Redesigning a minibinder against a Devosia response regulator

The binder covers a patch of the target, a response regulator from Devosia, formed by a largely hydrophobic helix face and neighbouring loops, with acidic side chains around the rim. All changes in binding described here come from computed structures and outcomes, with nothing measured.

Target sequence: MQNMRRLVIVEDEPLISLMIEEIATDLGWHTEGCAYTESEALTLLKACAPTLALLDINLGSTTSLKVAEACRARGIPIVFTTGYMVRDIPTECGGAPILAKPFSQDDLEIAFARATGMSVLQAAC

Starting binder, 94 residues: SLSPEERLERILRRIADRVKEFLRDEVEDEIIDEAFEEVEAYLRELLEEGRLTADAILNAIAFFMAEYFREVDPDILEEAYRYLKEHRDELLAQ

The predicted pose of the binder on its target:
Amino acid sequence: MQNMRRLVIVEDEPLISLMIEEIATDLGWHTEGCAYTESEALTLLKACAPTLALLDINLGSTTSLKVAEACRARGIPIVFTTGYMVRDIPTECGGAPILAKPFSQDDLEIAFARATGMSVLQAAC
Amino acid sequence: SLSPEERLERILRRIADRVKEFLRDEVEDEIIDEAFEEVEAYLRELLEEGRLTADAILNAIAFFMAEYFREVDPDILEEAYRYLKEHRDELLAQ
């Protein structure tokens, strides 16, 4: 059976990327790869078929909005993350779930379920 | 016995002291204290909402370390994070 929990992480801070990967693993997600820049993310998406993309809106000198366009073109569900106290959410995020940092494991699980339509108990029961 | 807020403050002070040891010569103590003020403010909100957990404490610390210490070598921040996770029961004990 193909694993339906395949994640890509796009986050410019290595510690946050590592923490997200560890949380996602505990939630049963396999991380296909991590990218730290817009161009790395676009290259990564060409190399794999994730079932979910977690995109930090702000990647430092760029945003992830072009990465989001690439995900949408392929029907890849998106969860966005944003910085602490950020007020201005780009309209390009659409209706995708948005998690403000810091967030808990429960927050991440709920956002993943909303983006994918999977339930937290889908595989267990 | 201590209130939940007083227990949180003691836990955060203990962890901040360990972070200061890891980041000696990398980050000044006052910058670490500033980051932990933000951590405490966030965690007090979770406590009021009944959502405070051991994982929430460690995750918040990692998020704020990454935000406040962007100039520090990522390998050093990762070592500090892994130490906190490895010793979580000791660090969070009351």

Each mutant is made from the best design so far, the incumbent, and compared with it. Residues belong to the binder unless identified as the target's.

Problem: What does p.Leu77Tyr do in helix 4?

Solution: Predicted binding is far weaker. Leu77 only grazes target Leu15, whereas tyrosine rests against it, and Phe64 loses contact with target Pro102. The larger ring may shift the binder's seating.

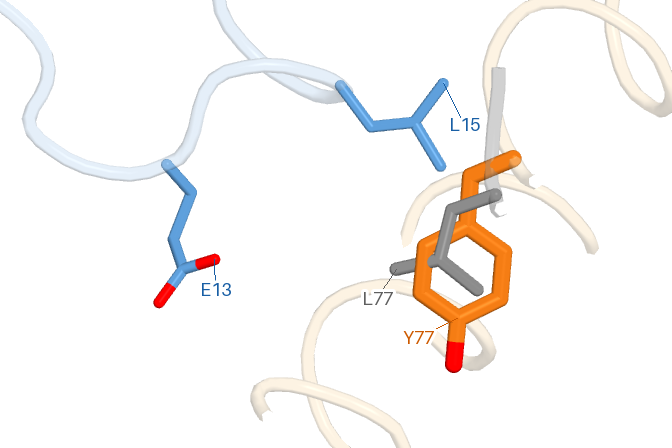
Replacement p.Leu77Tyr, with the old side chain gray, the new one orange, and target Glu13 and Leu15 blue. Only one of the repeated predictions is pictured each time, with dashes for its possible hydrogen bonds; the description keeps to bonds found in a majority of the models.

Problem: How does p.Arg51Gln in a loop fare with p.Phe63Glu and p.Ala66Glu in helix 3?

Solution: The mutant underperforms badly in silico, with no reliable placement on the target. In the incumbent, Arg51 forms a salt bridge with target Asp107, Phe63 lies among target Ile16, Met19, Lys101, Pro102 and Phe103, and Ala66 meets target Leu15 and Ile16. Burying two carboxylates on this mostly nonpolar surface is probably costly.

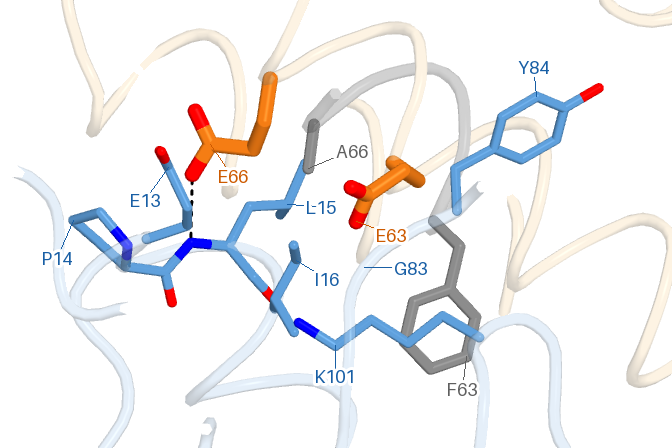
Replacements p.Phe63Glu and p.Ala66Glu near target Glu13, Leu15, Ile16 and Lys101.

Problem: What follows from p.Tyr42Leu in helix 2 with p.Arg82Met in helix 4?

Solution: The modelled interface deteriorates. Leucine still touches target Pro102 but lacks the hydroxyl that hydrogen-bonds to its backbone, while methionine gives up the salt bridge to target Glu22. Either loss could be responsible.

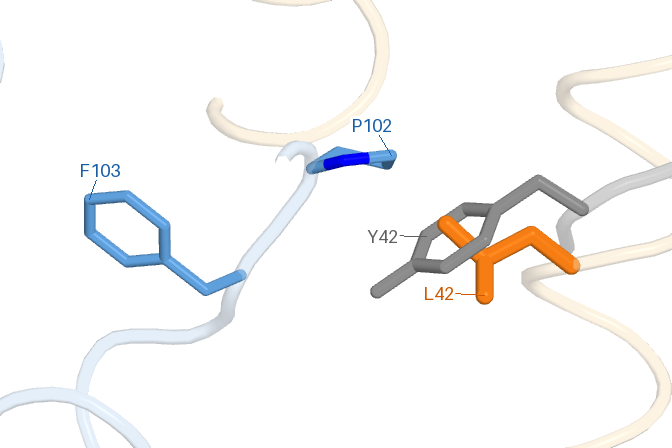
Replacement p.Tyr42Leu beside target Pro102 and Phe103.

Problem: What is the effect of p.Ala62Val in helix 3?

Solution: Predicted binding is stronger, and this mutant becomes the incumbent. Alanine touches target Met19, and valine reaches target Leu15 as well. Its extra methyl groups seem to fill a small hydrophobic space, outweighing the lost contact between Pro74 and target Pro14.

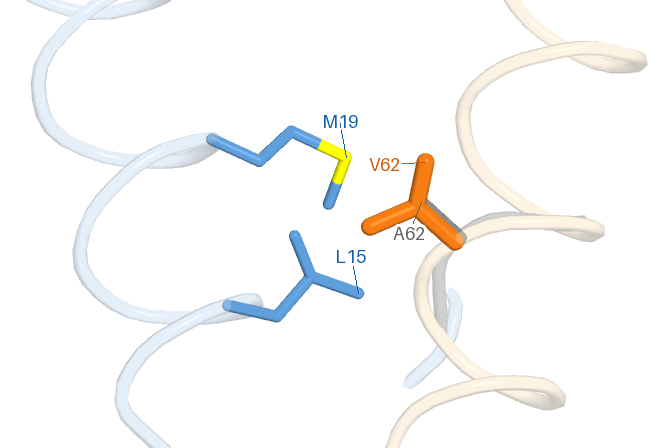
Replacement p.Ala62Val with target Leu15 and Met19.

Problem: How do p.Val62Tyr and p.Ala66Asp fare together in helix 3?

Solution: The predicted effect is strongly negative, and no dependable model of the complex emerges. Val62 normally sits against target Leu15 and Met19, and Ala66 against target Glu13, Leu15 and Ile16. Tyrosine may be too bulky, and aspartate may repel the target glutamate.

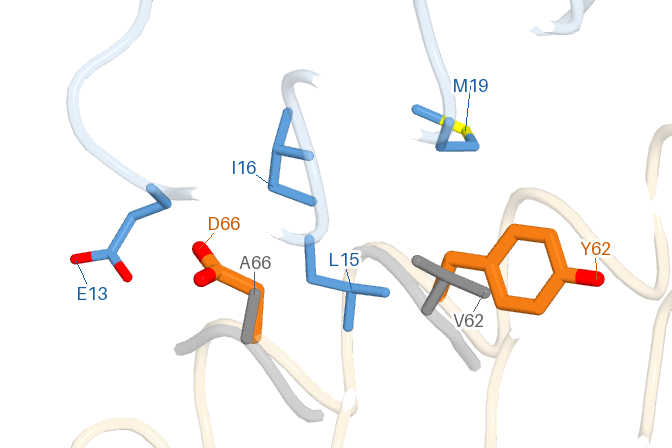
Replacements p.Val62Tyr and p.Ala66Asp among target Glu13, Leu15, Ile16 and Met19.

Problem: What happens when p.Glu38Asp in helix 2 accompanies p.Phe63Met and p.Ala66Asn?

Solution: This combination underperforms in silico. Neither residue at position 38 steadily touches the target. Met63 keeps the phenylalanine's partners, while Asn66 hydrogen-bonds to target Glu13 and retains target Ile16 but leaves target Leu15. Flexible methionine may fill the site less well than a ring, though the contacts do not settle the cause.

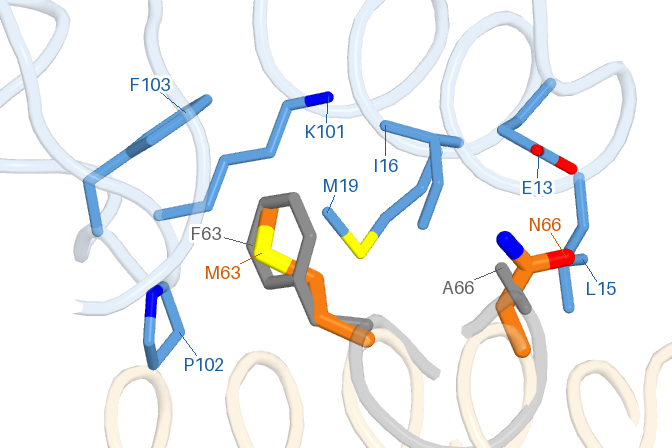
Replacements p.Phe63Met and p.Ala66Asn with target Glu13, Ile16, Met19 and Pro102.

Problem: What does p.Asn59Phe do in helix 3?

Solution: Predicted binding is essentially unchanged, so the incumbent stays. Asparagine touches target Met19, and phenylalanine adds target Ile23, Pro102 and Phe103. The contacts do not explain why this wider hydrophobic footprint brings no gain.

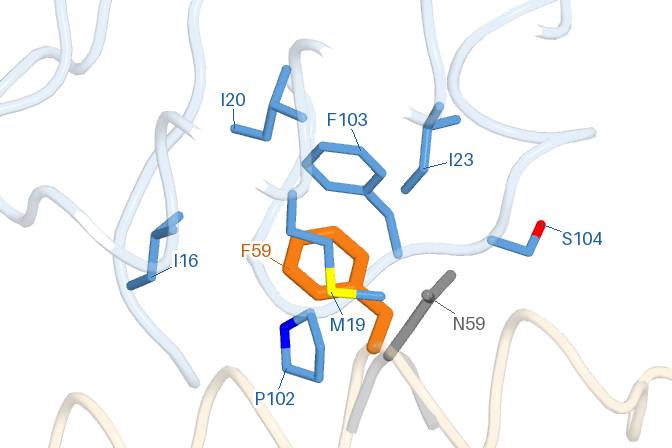
Replacement p.Asn59Phe among target Met19, Ile23, Pro102 and Phe103.

Problem: What comes of p.Tyr81Phe in helix 4?

Solution: The predicted effect is negative. The ring still lies against target Leu15, Leu18, Met19 and Glu22, but the hydrogen bond to that glutamate disappears. Since only a hydroxyl is removed, this bond probably contributes.

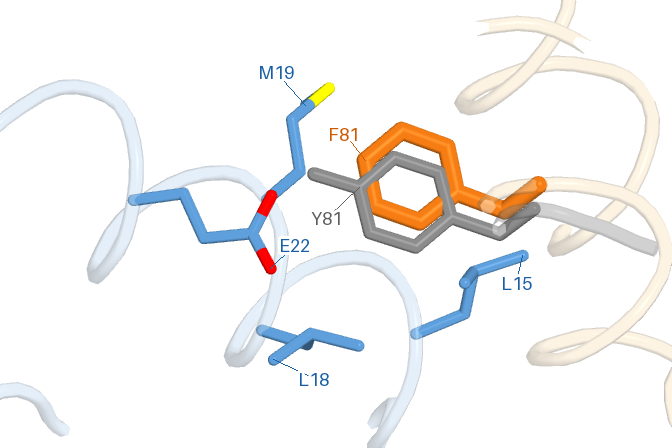
Replacement p.Tyr81Phe against target Leu15, Leu18, Met19 and Glu22.

Problem: How does the loop replacement p.Arg51Lys fare?

Solution: The predicted effect is neutral, and arginine stays. In this incumbent Arg51 only brushes target Asp107, and lysine finds no steady partner, so there seems little to lose.

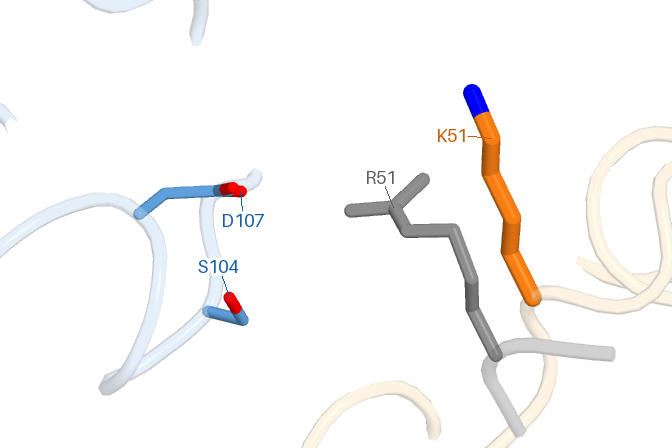
Replacement p.Arg51Lys near target Ser104 and Asp107.

Problem: What results from p.Glu67Gln in helix 3 with p.Tyr81Lys and p.Arg82Glu?

Solution: The modelled interface deteriorates sharply. Gln67 gains only glancing contacts with target Ile16, Gly83 and Lys101. Lys81 keeps just target Leu15 from the tyrosine's partners, and Glu82 loses the salt bridge to target Glu22. Losing both the ring's packing and the bonds to that glutamate is the likely cost.

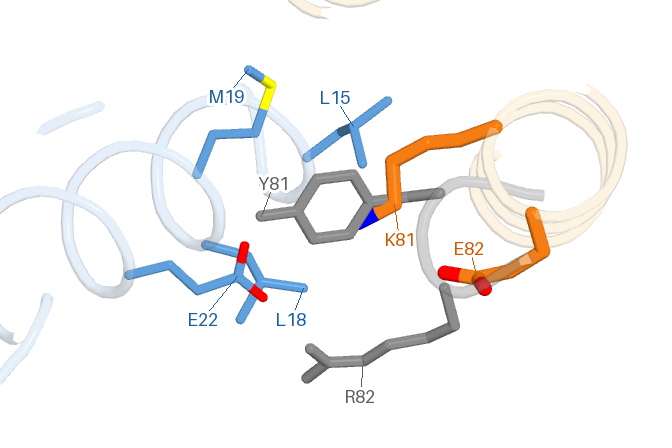
Replacements p.Tyr81Lys and p.Arg82Glu facing target Leu15, Leu18, Met19 and Glu22.

Problem: What is the effect of p.Glu78Phe in helix 4?

Solution: The mutant roughly ties in silico and is not kept. Glutamate touches target Leu18, while phenylalanine also covers target Pro14 and Leu15. This extra packing apparently adds little.

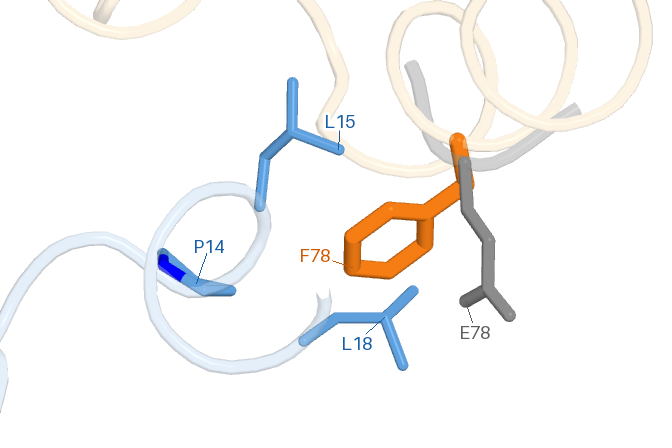
Replacement p.Glu78Phe beside target Pro14, Leu15 and Leu18.

Problem: How do p.Phe63His, the loop replacement p.Arg70His and p.Tyr81Lys fare together?

Solution: Predicted binding is much weaker, and the binder's position becomes uncertain. In the incumbent, Phe63 and Tyr81 cover the target's hydrophobic helix face, and Arg70 touches target Glu13. More polar side chains at both aromatic positions plausibly undermine that packing, though no replacement is isolated.

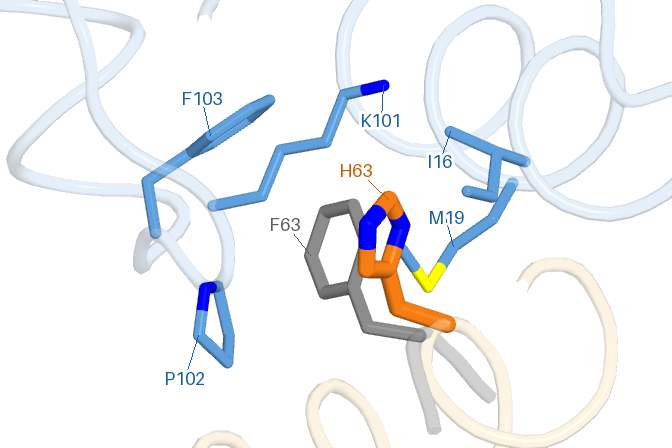
Replacement p.Phe63His, laid onto the incumbent's pose, with target Ile16, Met19, Lys101, Pro102 and Phe103.

Problem: What follows from p.Arg7Tyr in helix 1, p.Leu46Met in helix 2 and p.Ala66Asn?

Solution: The mutant outperforms the incumbent in silico, and all three replacements carry forward. Positions 7 and 46 have no steady target contact before or after. Ala66 touches target Glu13, Leu15 and Ile16, whereas Asn66 here keeps only the isoleucine. These contacts leave the gain unexplained, and Asn66 also appears in an earlier losing mutant.

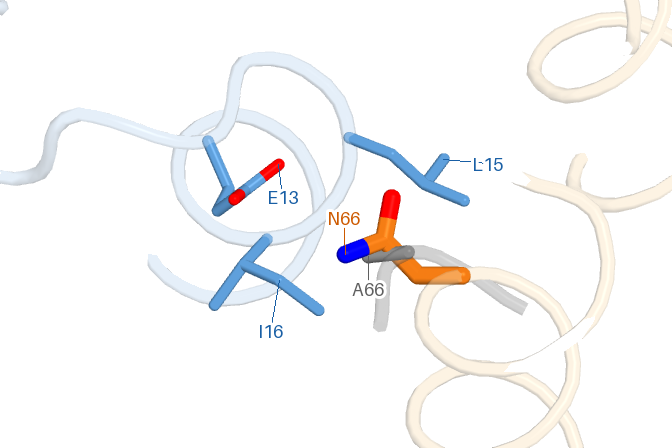
Replacement p.Ala66Asn near target Glu13, Leu15 and Ile16.

Problem: What does p.Arg51His do alongside p.Asn59Tyr and p.Ala60Leu in helix 3?

Solution: The predicted effect is large and negative. His51 loses the salt bridge to target Asp107. Tyr59 touches target Met19 and Ile23 but gives up the hydrogen bond that Asn59 now makes to the backbone of target Phe103. Leu60 presses on target Pro102, which alanine only skims, and Tyr42 loses its hydrogen bond there, suggesting crowding.

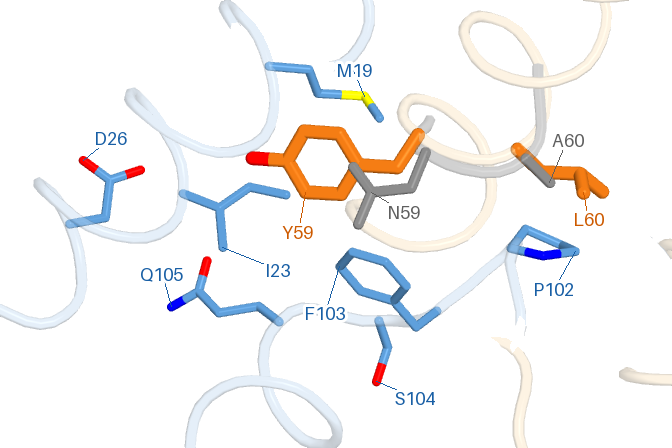
Replacements p.Asn59Tyr and p.Ala60Leu with target Met19, Ile23, Pro102 and Phe103.

Problem: What happens with p.Ala56Glu in helix 3 and p.Lys85Phe in helix 4?

Solution: In silico, the pair underperforms by a wide margin. Ala56 hardly reaches target Ser104, while glutamate rests on it and hydrogen-bonds to the backbone of target Gln105. Phe85 touches target Glu22 but cannot replace lysine's salt bridge. Elsewhere, Glu67 and Arg82 gain packing, but Tyr42, Arg51 and Asp55 lose their polar bonds to target Pro102, Asp107 and Gln105, respectively. The new contacts apparently cannot repay these losses.

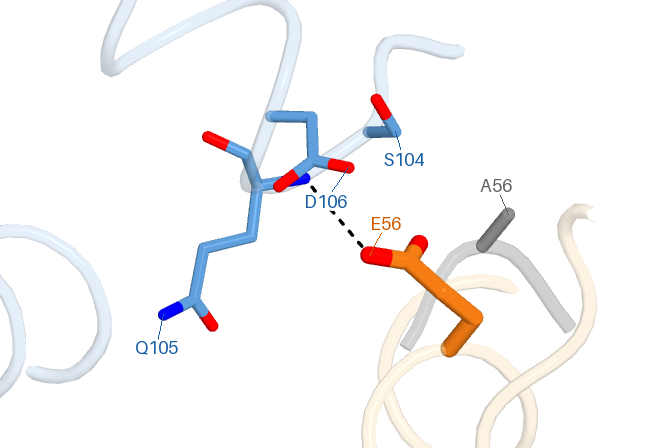
Replacement p.Ala56Glu beside target Ser104, Gln105 and Asp106.

Problem: How does p.Glu45Gln in helix 2 fare with p.Asn59Phe?

Solution: The modelled interface improves, making this mutant the incumbent. Position 45 has no steady target contact either way. Phe59 keeps target Met19 and trades the backbone hydrogen bond for packing against target Ile16, Ile23, Pro102 and Phe103, while Ala56 settles onto target Ser104. The ring appears to suit this hydrophobic hollow, but it is neutral alone in an earlier incumbent, so the gain may depend on Gln45 or the intervening replacements.

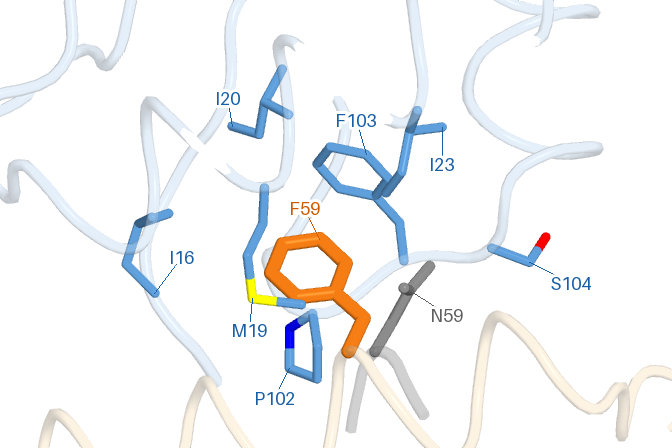
Replacement p.Asn59Phe among target Ile16, Met19, Ile23, Pro102 and Phe103.

Problem: What does p.Glu78Phe do in this incumbent?

Solution: Predicted binding stays about level, and glutamate remains. The ring again extends contact from target Leu18 to target Pro14 and Leu15, suggesting a position that tolerates bulk without rewarding it.

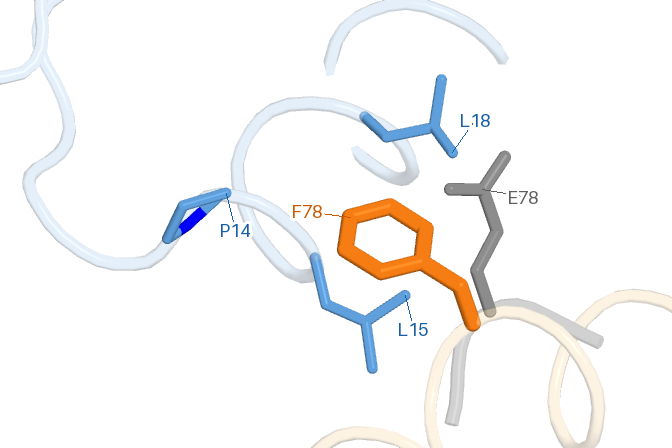
Replacement p.Glu78Phe with target Pro14, Leu15 and Leu18.

Problem: What comes of combining p.Glu78Phe, p.Tyr81Phe and p.Arg82Lys in helix 4?

Solution: The modelled interface deteriorates greatly. Phe78 adds target Leu15, but Phe81 and Lys82 both lose hold of target Glu22. Val62 also leaves target Leu15 and Met19, although Leu58 gains target Met19 and Phe59 gains target Ile20. Releasing the glutamate may let the binder shift, and positive charge alone at position 82 does not preserve the salt bridge here.

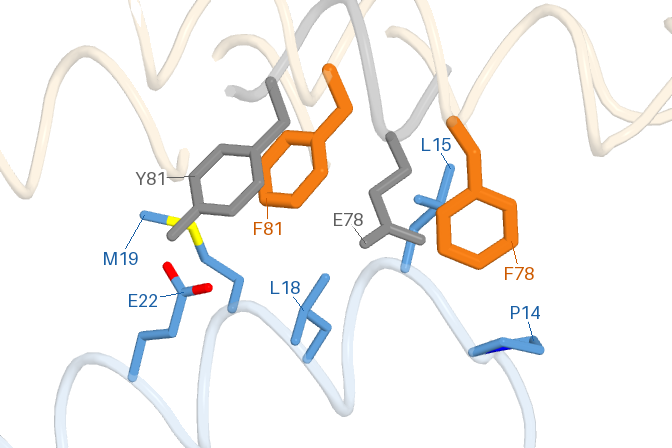
Replacements p.Tyr81Phe and p.Glu78Phe facing target Leu15, Leu18, Met19 and Glu22.

Problem: How do p.Tyr42Phe, p.Phe63Met and p.Glu78Phe fare together?

Solution: Predicted binding is weaker. Phe42 touches target Tyr84 and Pro102 but cannot make the backbone hydrogen bond. Met63 keeps target Lys101 and Pro102 while losing target Ile16 and Tyr84, and Phe78 adds target Leu15. Packing shifts around Met46, Asp55 and Ala56, and Arg51 loses its salt bridge. Since p.Glu78Phe alone is neutral, the other two replacements are the likelier causes.

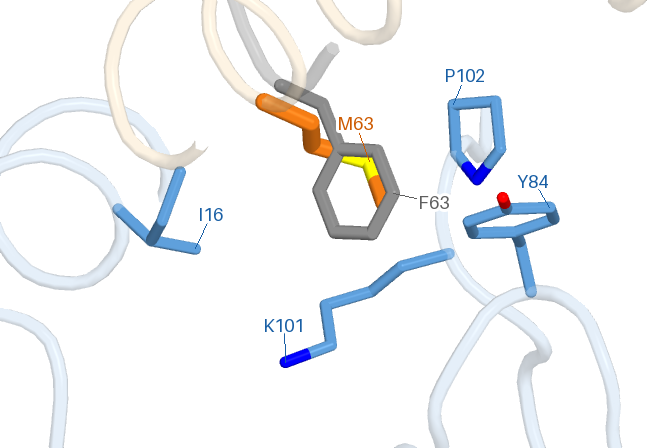
Replacement p.Phe63Met among target Ile16, Tyr84, Lys101 and Pro102.

The best design carries p.Arg7Tyr, p.Glu45Gln, p.Leu46Met, p.Asn59Phe, p.Ala62Val and p.Ala66Asn. It far outperforms the starting binder in silico, and its interface is modelled with confidence.

Its sequence: SLSPEEYLERILRRIADRVKEFLRDEVEDEIIDEAFEEVEAYLRQMLEEGRLTADAILFAIVFFMNEYFREVDPDILEEAYRYLKEHRDELLAQ

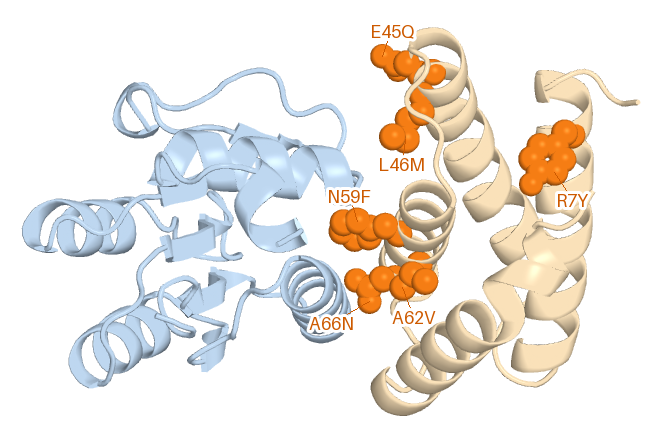
The whole final complex, with the target pale blue, the binder pale orange and side chains that differ from the start as orange spheres.

Against this target, the predictions favor a hydrophobic centre on binder helix 3. Valine at position 62 fits against target Leu15 and Met19 and is the only replacement shown to help on its own. Phenylalanines at 59 and 63 span the target's helix face and the loop around target Pro102, with Phe64 alongside, although the benefit at 59 depends on context. Position 66 accommodates alanine or asparagine, the latter hydrogen-bonding to target Glu13 in the final model.

Around that centre, the predictions favor specific polar partners. Target Glu22 is held by the Tyr81 hydroxyl together with Arg82 and Lys85. Tyr42 and Asp55 bond to the backbone of target Pro102 and Gln105, while Arg70 and Arg51 pair with target Glu13 and Asp107.

The predictions argue against tyrosine at 77 and against removing the hydroxyl at 81. Mutants with several replacements also caution against acids at 63 or 66, giving up phenylalanine at 63, and large side chains at 56, 60 or 62. Added hydrophobic contact, as at 78, brings no automatic predicted gain, so the favored binder fills the centre snugly while keeping the polar bonds at the rim.